# Antibody Fv substitutions at a nonpolar surface of a DUF3277 family protein

The antibody Fv covers a largely nonpolar surface of its target, a DUF3277 family protein from Pseudomonadota. VH lies mainly across a group of strands, VL rests against a helix, and both reach the loops between them.

Target sequence: MSAKTYAPGQVKIVMGAVALSGLAEDTFVTVAEIGEGITSVSGADGEVARSMSRDSRLRITVTLLQTSASNALLTAMHQADKASDGQGALPVAVTDLRGKSLHAADSAWIVKMPDAGYAAKSGNREWVIETGPSINVIGGNS

Starting design: VH: QVQLQESGPGLVKPSETLSLTCTVSGFSDTFPDDHWVRQAPGKGLEWLGVIIFNVITRYNTPFTSRLTISVDTSKNQFSLKLSSVTAADTAVYYCAREEDNSLAHWGQGTLVTVSS VL: EIVLTQSPDFQSVTPKEKVTITCRASQSVVFVLHWYQQKPDQSPKLLIKHATELMSGIPSRFSGSGSGTDFTLTINSLEAEDAATYYCQQVLLYPLTFGQGTKLEIK

Modelled complex:
Amino acid sequence: MSAKTYAPGQVKIVMGAVALSGLAEDTFVTVAEIGEGITSVSGADGEVARSMSRDSRLRITVTLLQTSASNALLTAMHQADKASDGQGALPVAVTDLRGKSLHAADSAWIVKMPDAGYAAKSGNREWVIETGPSINVIGGNS
Amino acid sequence: QVQLQESGPGLVKPSETLSLTCTVSGFSDTFPDDHWVRQAPGKGLEWLGVIIFNVITRYNTPFTSRLTISVDTSKNQFSLKLSSVTAADTAVYYCAREEDNSLAHWGQGTLVTVSS
Amino acid sequence: EIVLTQSPDFQSVTPKEKVTITCRASQSVVFVLHWYQQKPDQSPKLLIKHATELMSGIPSRFSGSGSGTDFTLTINSLEAEDAATYYCQQVLLYPLTFGQGTKLEIK
């Protein structure tokens, strides 16, 4: 079989109405489930019961270069959400344009402003986004 | 080049459902963000809604109860349905595809008249 | 909802003159403000994205400036073919909104 290809430049992240740019070099986005989907318990006689959770919330961490113009956009979104007393929930999506992975939620929000470090060399800004109910599909590449 | 083409009936009776389809051709892809925009005769542009990555929809506030945007990926089409129409819904309807946060590609527009 | 107010609503202009159209947002849109041109019986055409980025194929007489709440479209030497209606649009927050339009006519 020939080699399969992953191209990080083809990962697209949309928050609200905008696509984010100026992503950091290494891990620039992570998508994690907040809750456990399926848990289990063992009874006194060794029987096992499984519990199925409907909790599909995601924590999406996007790391932008300190110089990214997208930092200003996310700042404005977070400020607008806070000014609306929490009525500013936005859609979010992360996808690999040449792959089969899709992480999307109709309702998401920026948890807090990132810590802003300043040093002799340019750094990063880490934005944390949490979601309501989501689609979370991990697939491969061709 | 991406090209968009609206199709559907030009005349719709009051209280019925207006239904339009946009067919997209040409090389594209990025995951689409596809929009509907309308323009009443002699008036300005009015954004109706979007479908994001073929799964998430957002509608302009006055239309949230009447508007449905859907996609058929096998035909490279996305569609608009607007229920309970009145004469105020008479307009030219455009489909548009977003690139880099802007509506870079527009269909030619189709006039839909709501009349008994 | 972010309201975009354009000024003027209408302007009759002599060729070769400089034309300035403004767009004011009811709250900051940072830089996510676009300009469209619509000629009679045609679809809108994207001229400038992100306040200042001239689209490929658009004459250099068009330029955009501004950030935050105040934006300007400038046509430095108006040509007859520039007679059209111009719209600004914000794409920072839903619902997406357009300005009411500015119609330019040739004297």

Numbering is sequential along each chain. Binder residues are marked VH or VL, and unmarked residues belong to the target. The strands present V14, A93, T95 and L102, the helix presents L73 and M77, and the loops supply G16 to A19, P91 and D106.

All structures and binding effects are computed estimates that have not been tested experimentally. Each trial modifies the working design, the best-ranked variant so far, and is compared with it.

## Trial 1. VH F31Y

VH F31Y leaves predicted binding about the same and is not retained. In CDR-H1, the phenylalanine lies against T95 and L97, whereas the tyrosine meets K12, V14 and A19. The ring appears to exchange one patch for another of similar value.

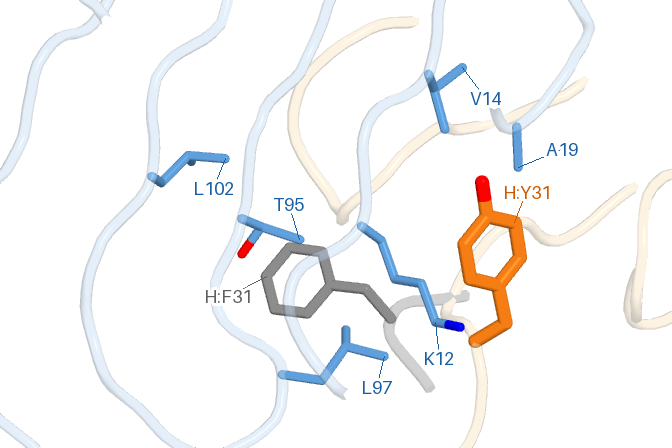
VH F31Y near K12, V14, A19, T95 and L97, with the old side chain gray, the new one orange and target residues blue. Here and below, any dashes link polar atoms that lie close in one sampled model; the text counts only contacts that most of the models share.

## Trial 2. VH F31Y and VH D33I

Together, VH F31Y and VH D33I are predicted to improve binding, and both enter the working design. The tyrosine now contacts T95, K100 and L102 and hydrogen-bonds to the K100 backbone, while neighboring VH T30 gains hydrogen bonds to the L97 and G99 backbones. The isoleucine grazes V14, where the aspartate had no steady contact.

Since the tyrosine alone is neutral, VH D33I makes the difference, by itself or in combination. Removing a charge beside a nonpolar patch may lower the cost of excluding water.

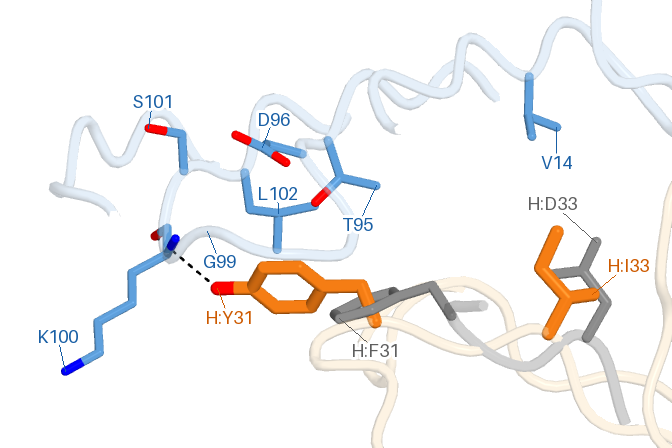
VH F31Y and VH D33I with target V14, T95, G99, K100 and L102.

## Trial 3. VL V30F

Predicted binding is much weaker with VL V30F, which is discarded. The CDR-L1 valine rests on L73, but the phenylalanine sits farther along the helix at A76. Across the interface, VH T30 and VH Y31 lose hydrogen bonds to the target backbone, suggesting that the bulky ring shifts the whole Fv.

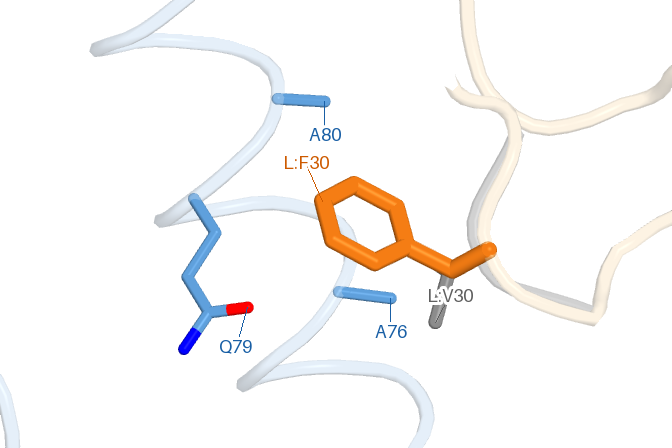
VL V30F near target A76, Q79 and A80, with the previous binder superimposed on the new pose.

## Trial 4. VH E98T, VL V32R and VL V91H

The combination of VH E98T, VL V32R and VL V91H ranks better and becomes the working design. VL H91 settles against A17, which the valine only brushed. VL R32 keeps the contact with L73 but gives up V18, and VH T98 lacks the glutamate's marginal contact with A17. Elsewhere, VH Y31 gains K12 and L97 and VH I52 gains P91, while VH T30 loses its hydrogen bonds.

Closer packing at A17 and removal of a nearby acid may both help, although no substitution is isolated.

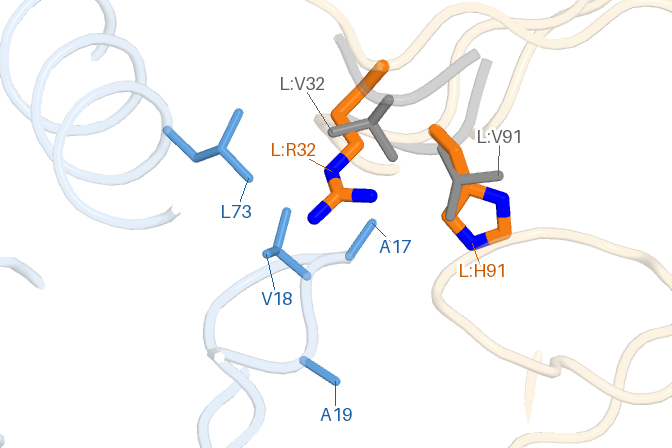
VL V32R and VL V91H beside target A17, V18, A19 and L73.

## Trial 5. VH I33L, VH F53Y and VL Y94N

VH I33L, VH F53Y and VL Y94N are expected to reduce affinity sharply, so the working design stands. Before the change, VH I33 grazes V14, VH F53 covers V14, A93 and T95, and VL Y94 lies over G16, A17 and P91. The variant cannot be placed reliably on the target, so its contacts offer no explanation.

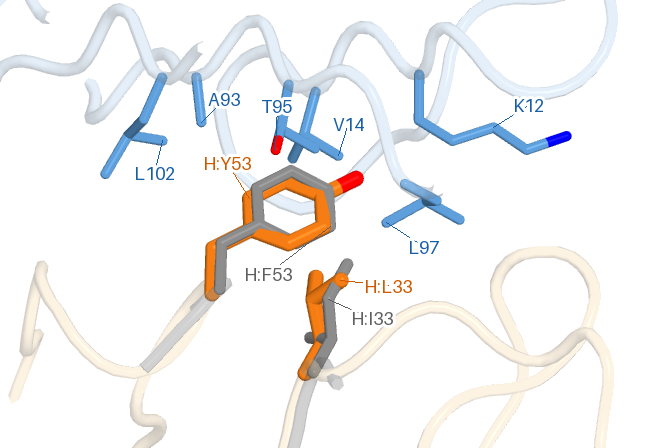
VH F53Y and VH I33L with target K12, V14, A93 and T95.

## Trial 6. VH I33R, VH F53M and VH T57S

With VH I33R, VH F53M and VH T57S, the design ranks worse and is set aside. The methionine keeps A93 and T95 but loses the ring's contact with V14. The arginine reaches V14 and hydrogen-bonds to the A17 backbone, while VH position 57 remains at the fringe of D106. Losing the ring and placing a charge on nonpolar surface may outweigh the new bond.

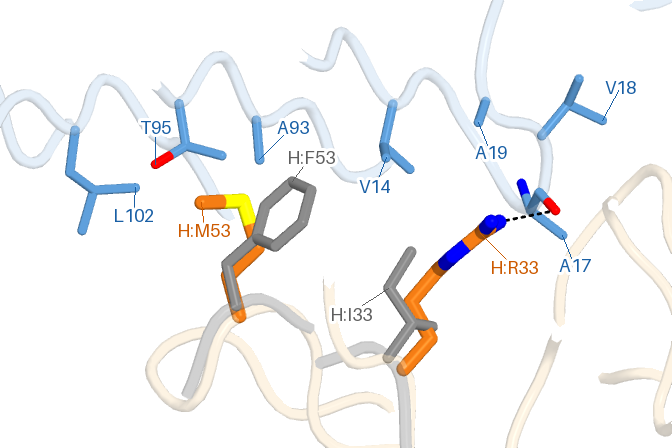
VH F53M and VH I33R near target V14, A17, A93 and T95.

## Trial 7. VL L92F

VL L92F has little effect on predicted binding and is not adopted. Both side chains contact L73 and M77 from CDR-L3, and the ring adds A76. The helix seems to accommodate a larger group here without rewarding it.

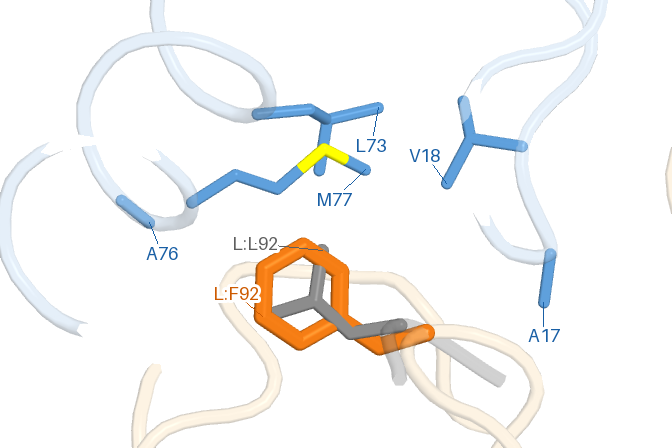
VL L92F beside target L73, A76 and M77.

## Trial 8. VH I52N, VH I56V and VL L93Y

Combining VH I52N, VH I56V and VL L93Y is predicted to impair binding severely, and none is kept. VH N52 loses the isoleucine's contact with P91. VH V56 only skims the strands, where the longer isoleucine lay along A104, A105 and D106, and VH R58 loses its hydrogen bond to the D106 backbone.

VL Y93 makes fuller contact with M77 and L90 than the leucine did. Loosening of CDR-H2 is therefore the likelier cause, though the effects cannot be separated.

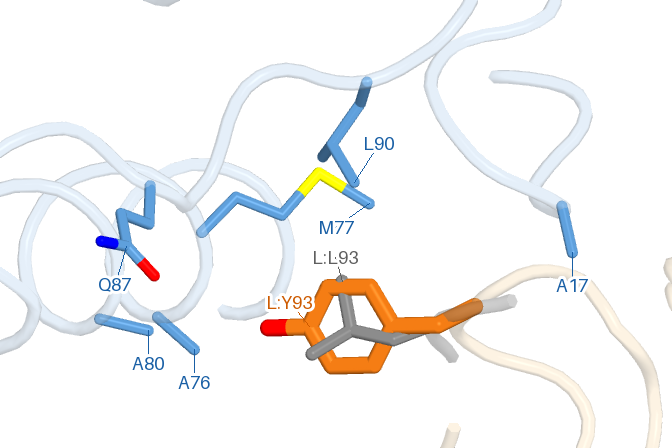
VL L93Y near target M77, A80 and L90.

## Trial 9. VH T57M, VH R58N and VL L92I

Predicted binding is weaker with VH T57M, VH R58N and VL L92I, and the set is dropped. The arginine lay against P91 and bonded to the D106 backbone, whereas the shorter asparagine scarcely reaches P91. VH M57 has no steady contact. VL I92 keeps L73 and exchanges M77 for a backbone hydrogen bond with A17. The lost reach of the arginine plausibly contributes.

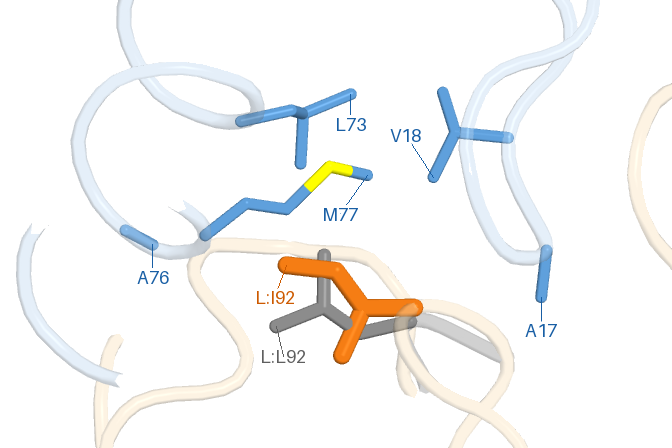
VL L92I with target A17, L73 and M77.

## Trial 10. VL R32G and VL L92T

VL R32G with VL L92T ranks level with the working design, which is unchanged. The glycine gives up L73, and the threonine only brushes L73 and M77, although VL L93 now contacts M77. Either the lost packing matters little, or removing the arginine offsets it.

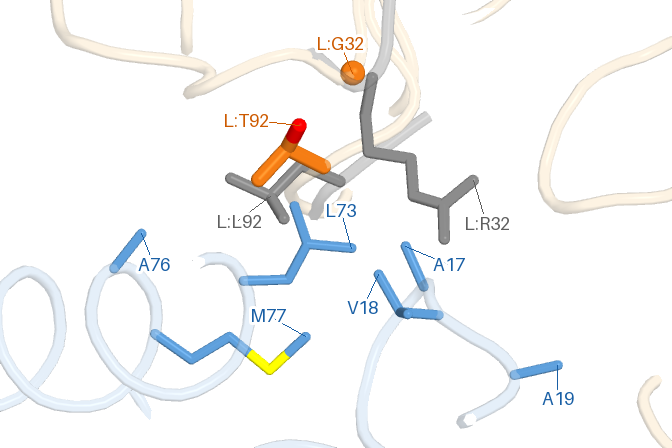
VL L92T and VL R32G near target A17, V18, L73 and M77.

## Trial 11. VL V30L and VL Y94S

The pair VL V30L and VL Y94S ranks far worse and is rejected. It enlarges the valine that rests on L73 and removes the ring covering G16, A17 and P91. No dependable pose emerges, so crowding at the helix and lost loop coverage remain conjectures.

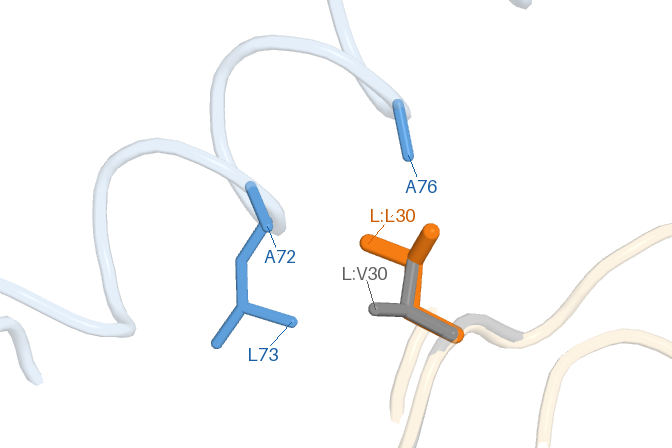
VL V30L near target A72, L73 and A76, with the variant superimposed on the earlier design's pose.

## Trial 12. VL L92M and VL Y94I

A large loss of affinity is expected from VL L92M with VL Y94I, and neither is carried forward. The methionine keeps L73 but trades M77 for A76, and the isoleucine meets G16, A17 and P91 as the tyrosine did. These modest changes do not explain so large an effect, though a β-branched side chain may fit the loops less well than a flat ring.

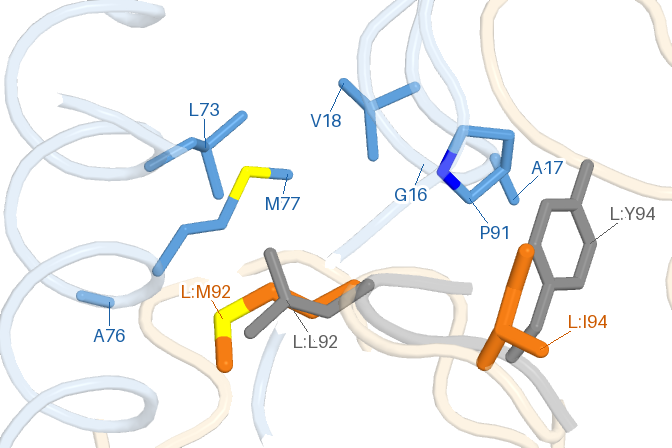
VL L92M and VL Y94I with target G16, A17, L73, A76, M77 and P91.

## Trial 13. VL R32A

VL R32A is expected to enhance affinity and joins the working design. The alanine hardly reaches L73, against which the arginine rested. Elsewhere, VH F53 gains K12 and VH V55 loses I135. Because direct contact shrinks, the benefit may come from removing a long, charged side chain from nonpolar surroundings. The result also suggests that the arginine was not the source of the gain in trial 4.

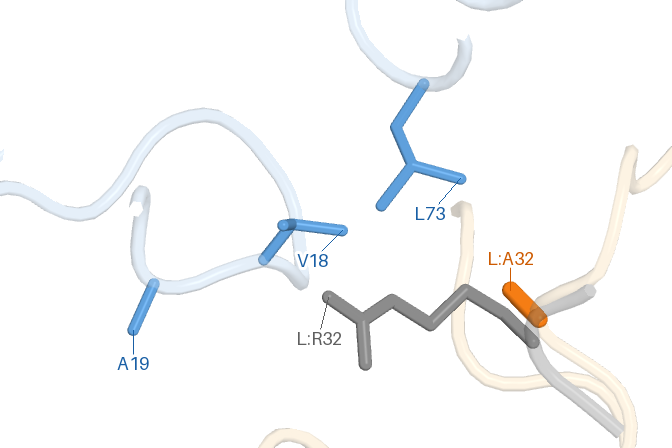
VL R32A beside target V18, A19 and L73.

## Trial 14. VL Q27F and VL Y94Q

Predicted binding is essentially unchanged by VL Q27F and VL Y94Q, so neither is retained. VL F27 extends a marginal contact with A80 into packing against Q79 and A80. VL Q94 preserves contact with A17 and P91 and hydrogen-bonds to the G16 backbone. Glutamine may be an adequate replacement for the ring, or the added helix contact may mask a loss.

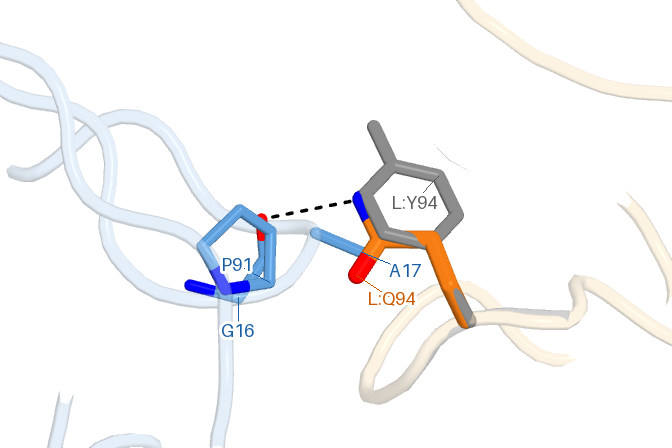
VL Y94Q with target G16, A17 and P91.

## Trial 15. VL L93F

VL L93F ranks about the same, and the leucine stays. The side chain's contact moves from L90 to M77 and A80. VH R58 gains a salt bridge with D106, but VL L92 loses M77 and VH I52 exchanges P91 for V14. The gains and losses appear to cancel.

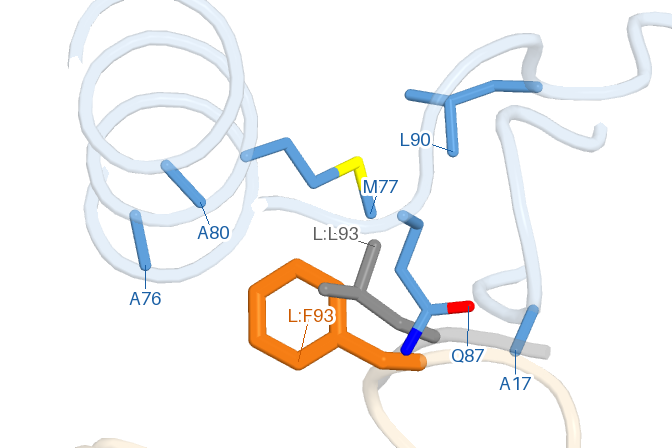
VL L93F near target M77, A80 and L90.

## Trial 16. VH Y31W and VL Y94N

VH Y31W and VL Y94N are predicted to impair binding and are not kept. The tryptophan leaves K12 and A19, contacts T95, L97 and L102, and hydrogen-bonds to T95 and the D96 backbone. The asparagine only grazes G16, A17 and P91. Uncovering these loops is the more apparent cost, although the tryptophan may share responsibility.

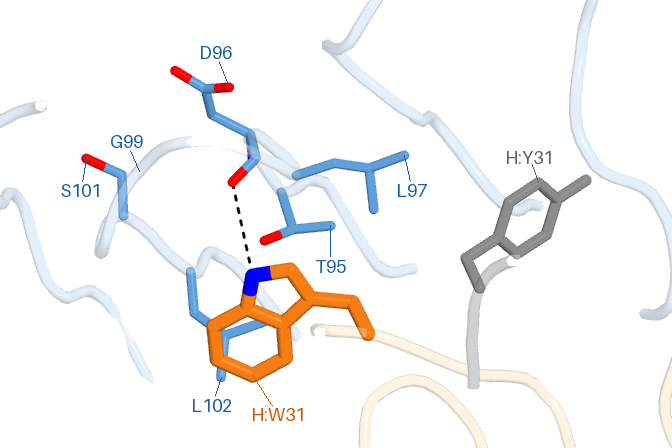
VH Y31W near target T95, D96, L97 and L102, with the previous binder superimposed on the new pose.

## Trial 17. VH F53I and VL F31Y

No clear change in affinity is expected from VH F53I with VL F31Y, and the working design stands. The isoleucine keeps T95 but loses K12, V14 and A93, while VH I33 closes in on V14. VL Y31 retains A69 and L73 and adds a hydrogen bond to the A69 backbone, which may help compensate for the reduced strand coverage.

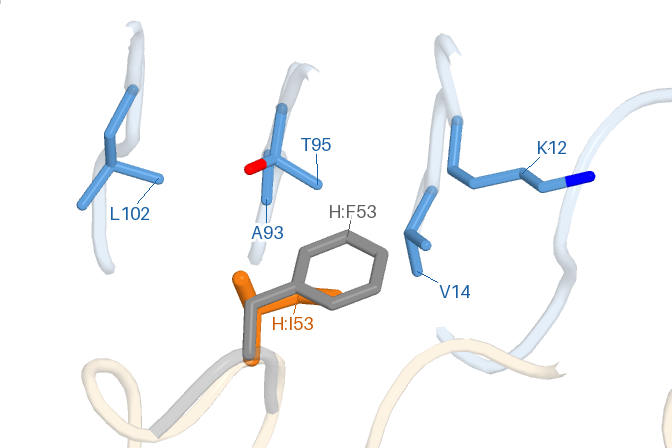
VH F53I with target K12, V14, A93 and T95.

## The final design and what the target favors

The best design is that of trial 13, whose predicted binding is far stronger than that of the start. It differs by VH F31Y, VH D33I, VH E98T, VL V32A and VL V91H, and its interface is modeled with confidence.

Final design: VH: QVQLQESGPGLVKPSETLSLTCTVSGFSDTYPIDHWVRQAPGKGLEWLGVIIFNVITRYNTPFTSRLTISVDTSKNQFSLKLSSVTAADTAVYYCARTEDNSLAHWGQGTLVTVSS VL: EIVLTQSPDFQSVTPKEKVTITCRASQSVVFALHWYQQKPDQSPKLLIKHATELMSGIPSRFSGSGSGTDFTLTINSLEAEDAATYYCQQHLLYPLTFGQGTKLEIK

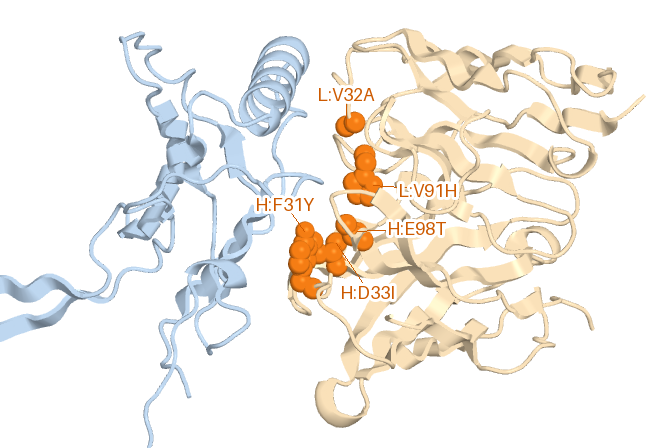
The final complex, with the target pale blue, the binder pale orange and side chains that differ from the start as orange spheres.

On the strand side, the predictions favor tyrosine at VH 31, an uncharged, nonpolar residue at VH 33 and a hydrophobic CDR-H2. There, VH I52 meets P91, VH F53 covers V14, A93 and T95, VH V55 meets L102, and VH I56 lies along A104 to D106. The long VH R58 reaches the D106 backbone.

At the central loops, the favored arrangement has VH N101 bonding to the A19 backbone, VL H91 against A17 and VL Y94 spanning G16, A17 and P91. Along the helix, it has a compact valine at VL 30, an aromatic ring at VL 31, a small alanine at VL 32 and leucine or phenylalanine at VL 92.

The predictions argue against bulk at VL 30 and arginine at VL 32. With less certainty, because the substitutions come in groups, they also disfavor charge at VH 33, shorter or polar replacements for the CDR-H2 isoleucines, loss of VH R58, and asparagine, serine or isoleucine at VL 94.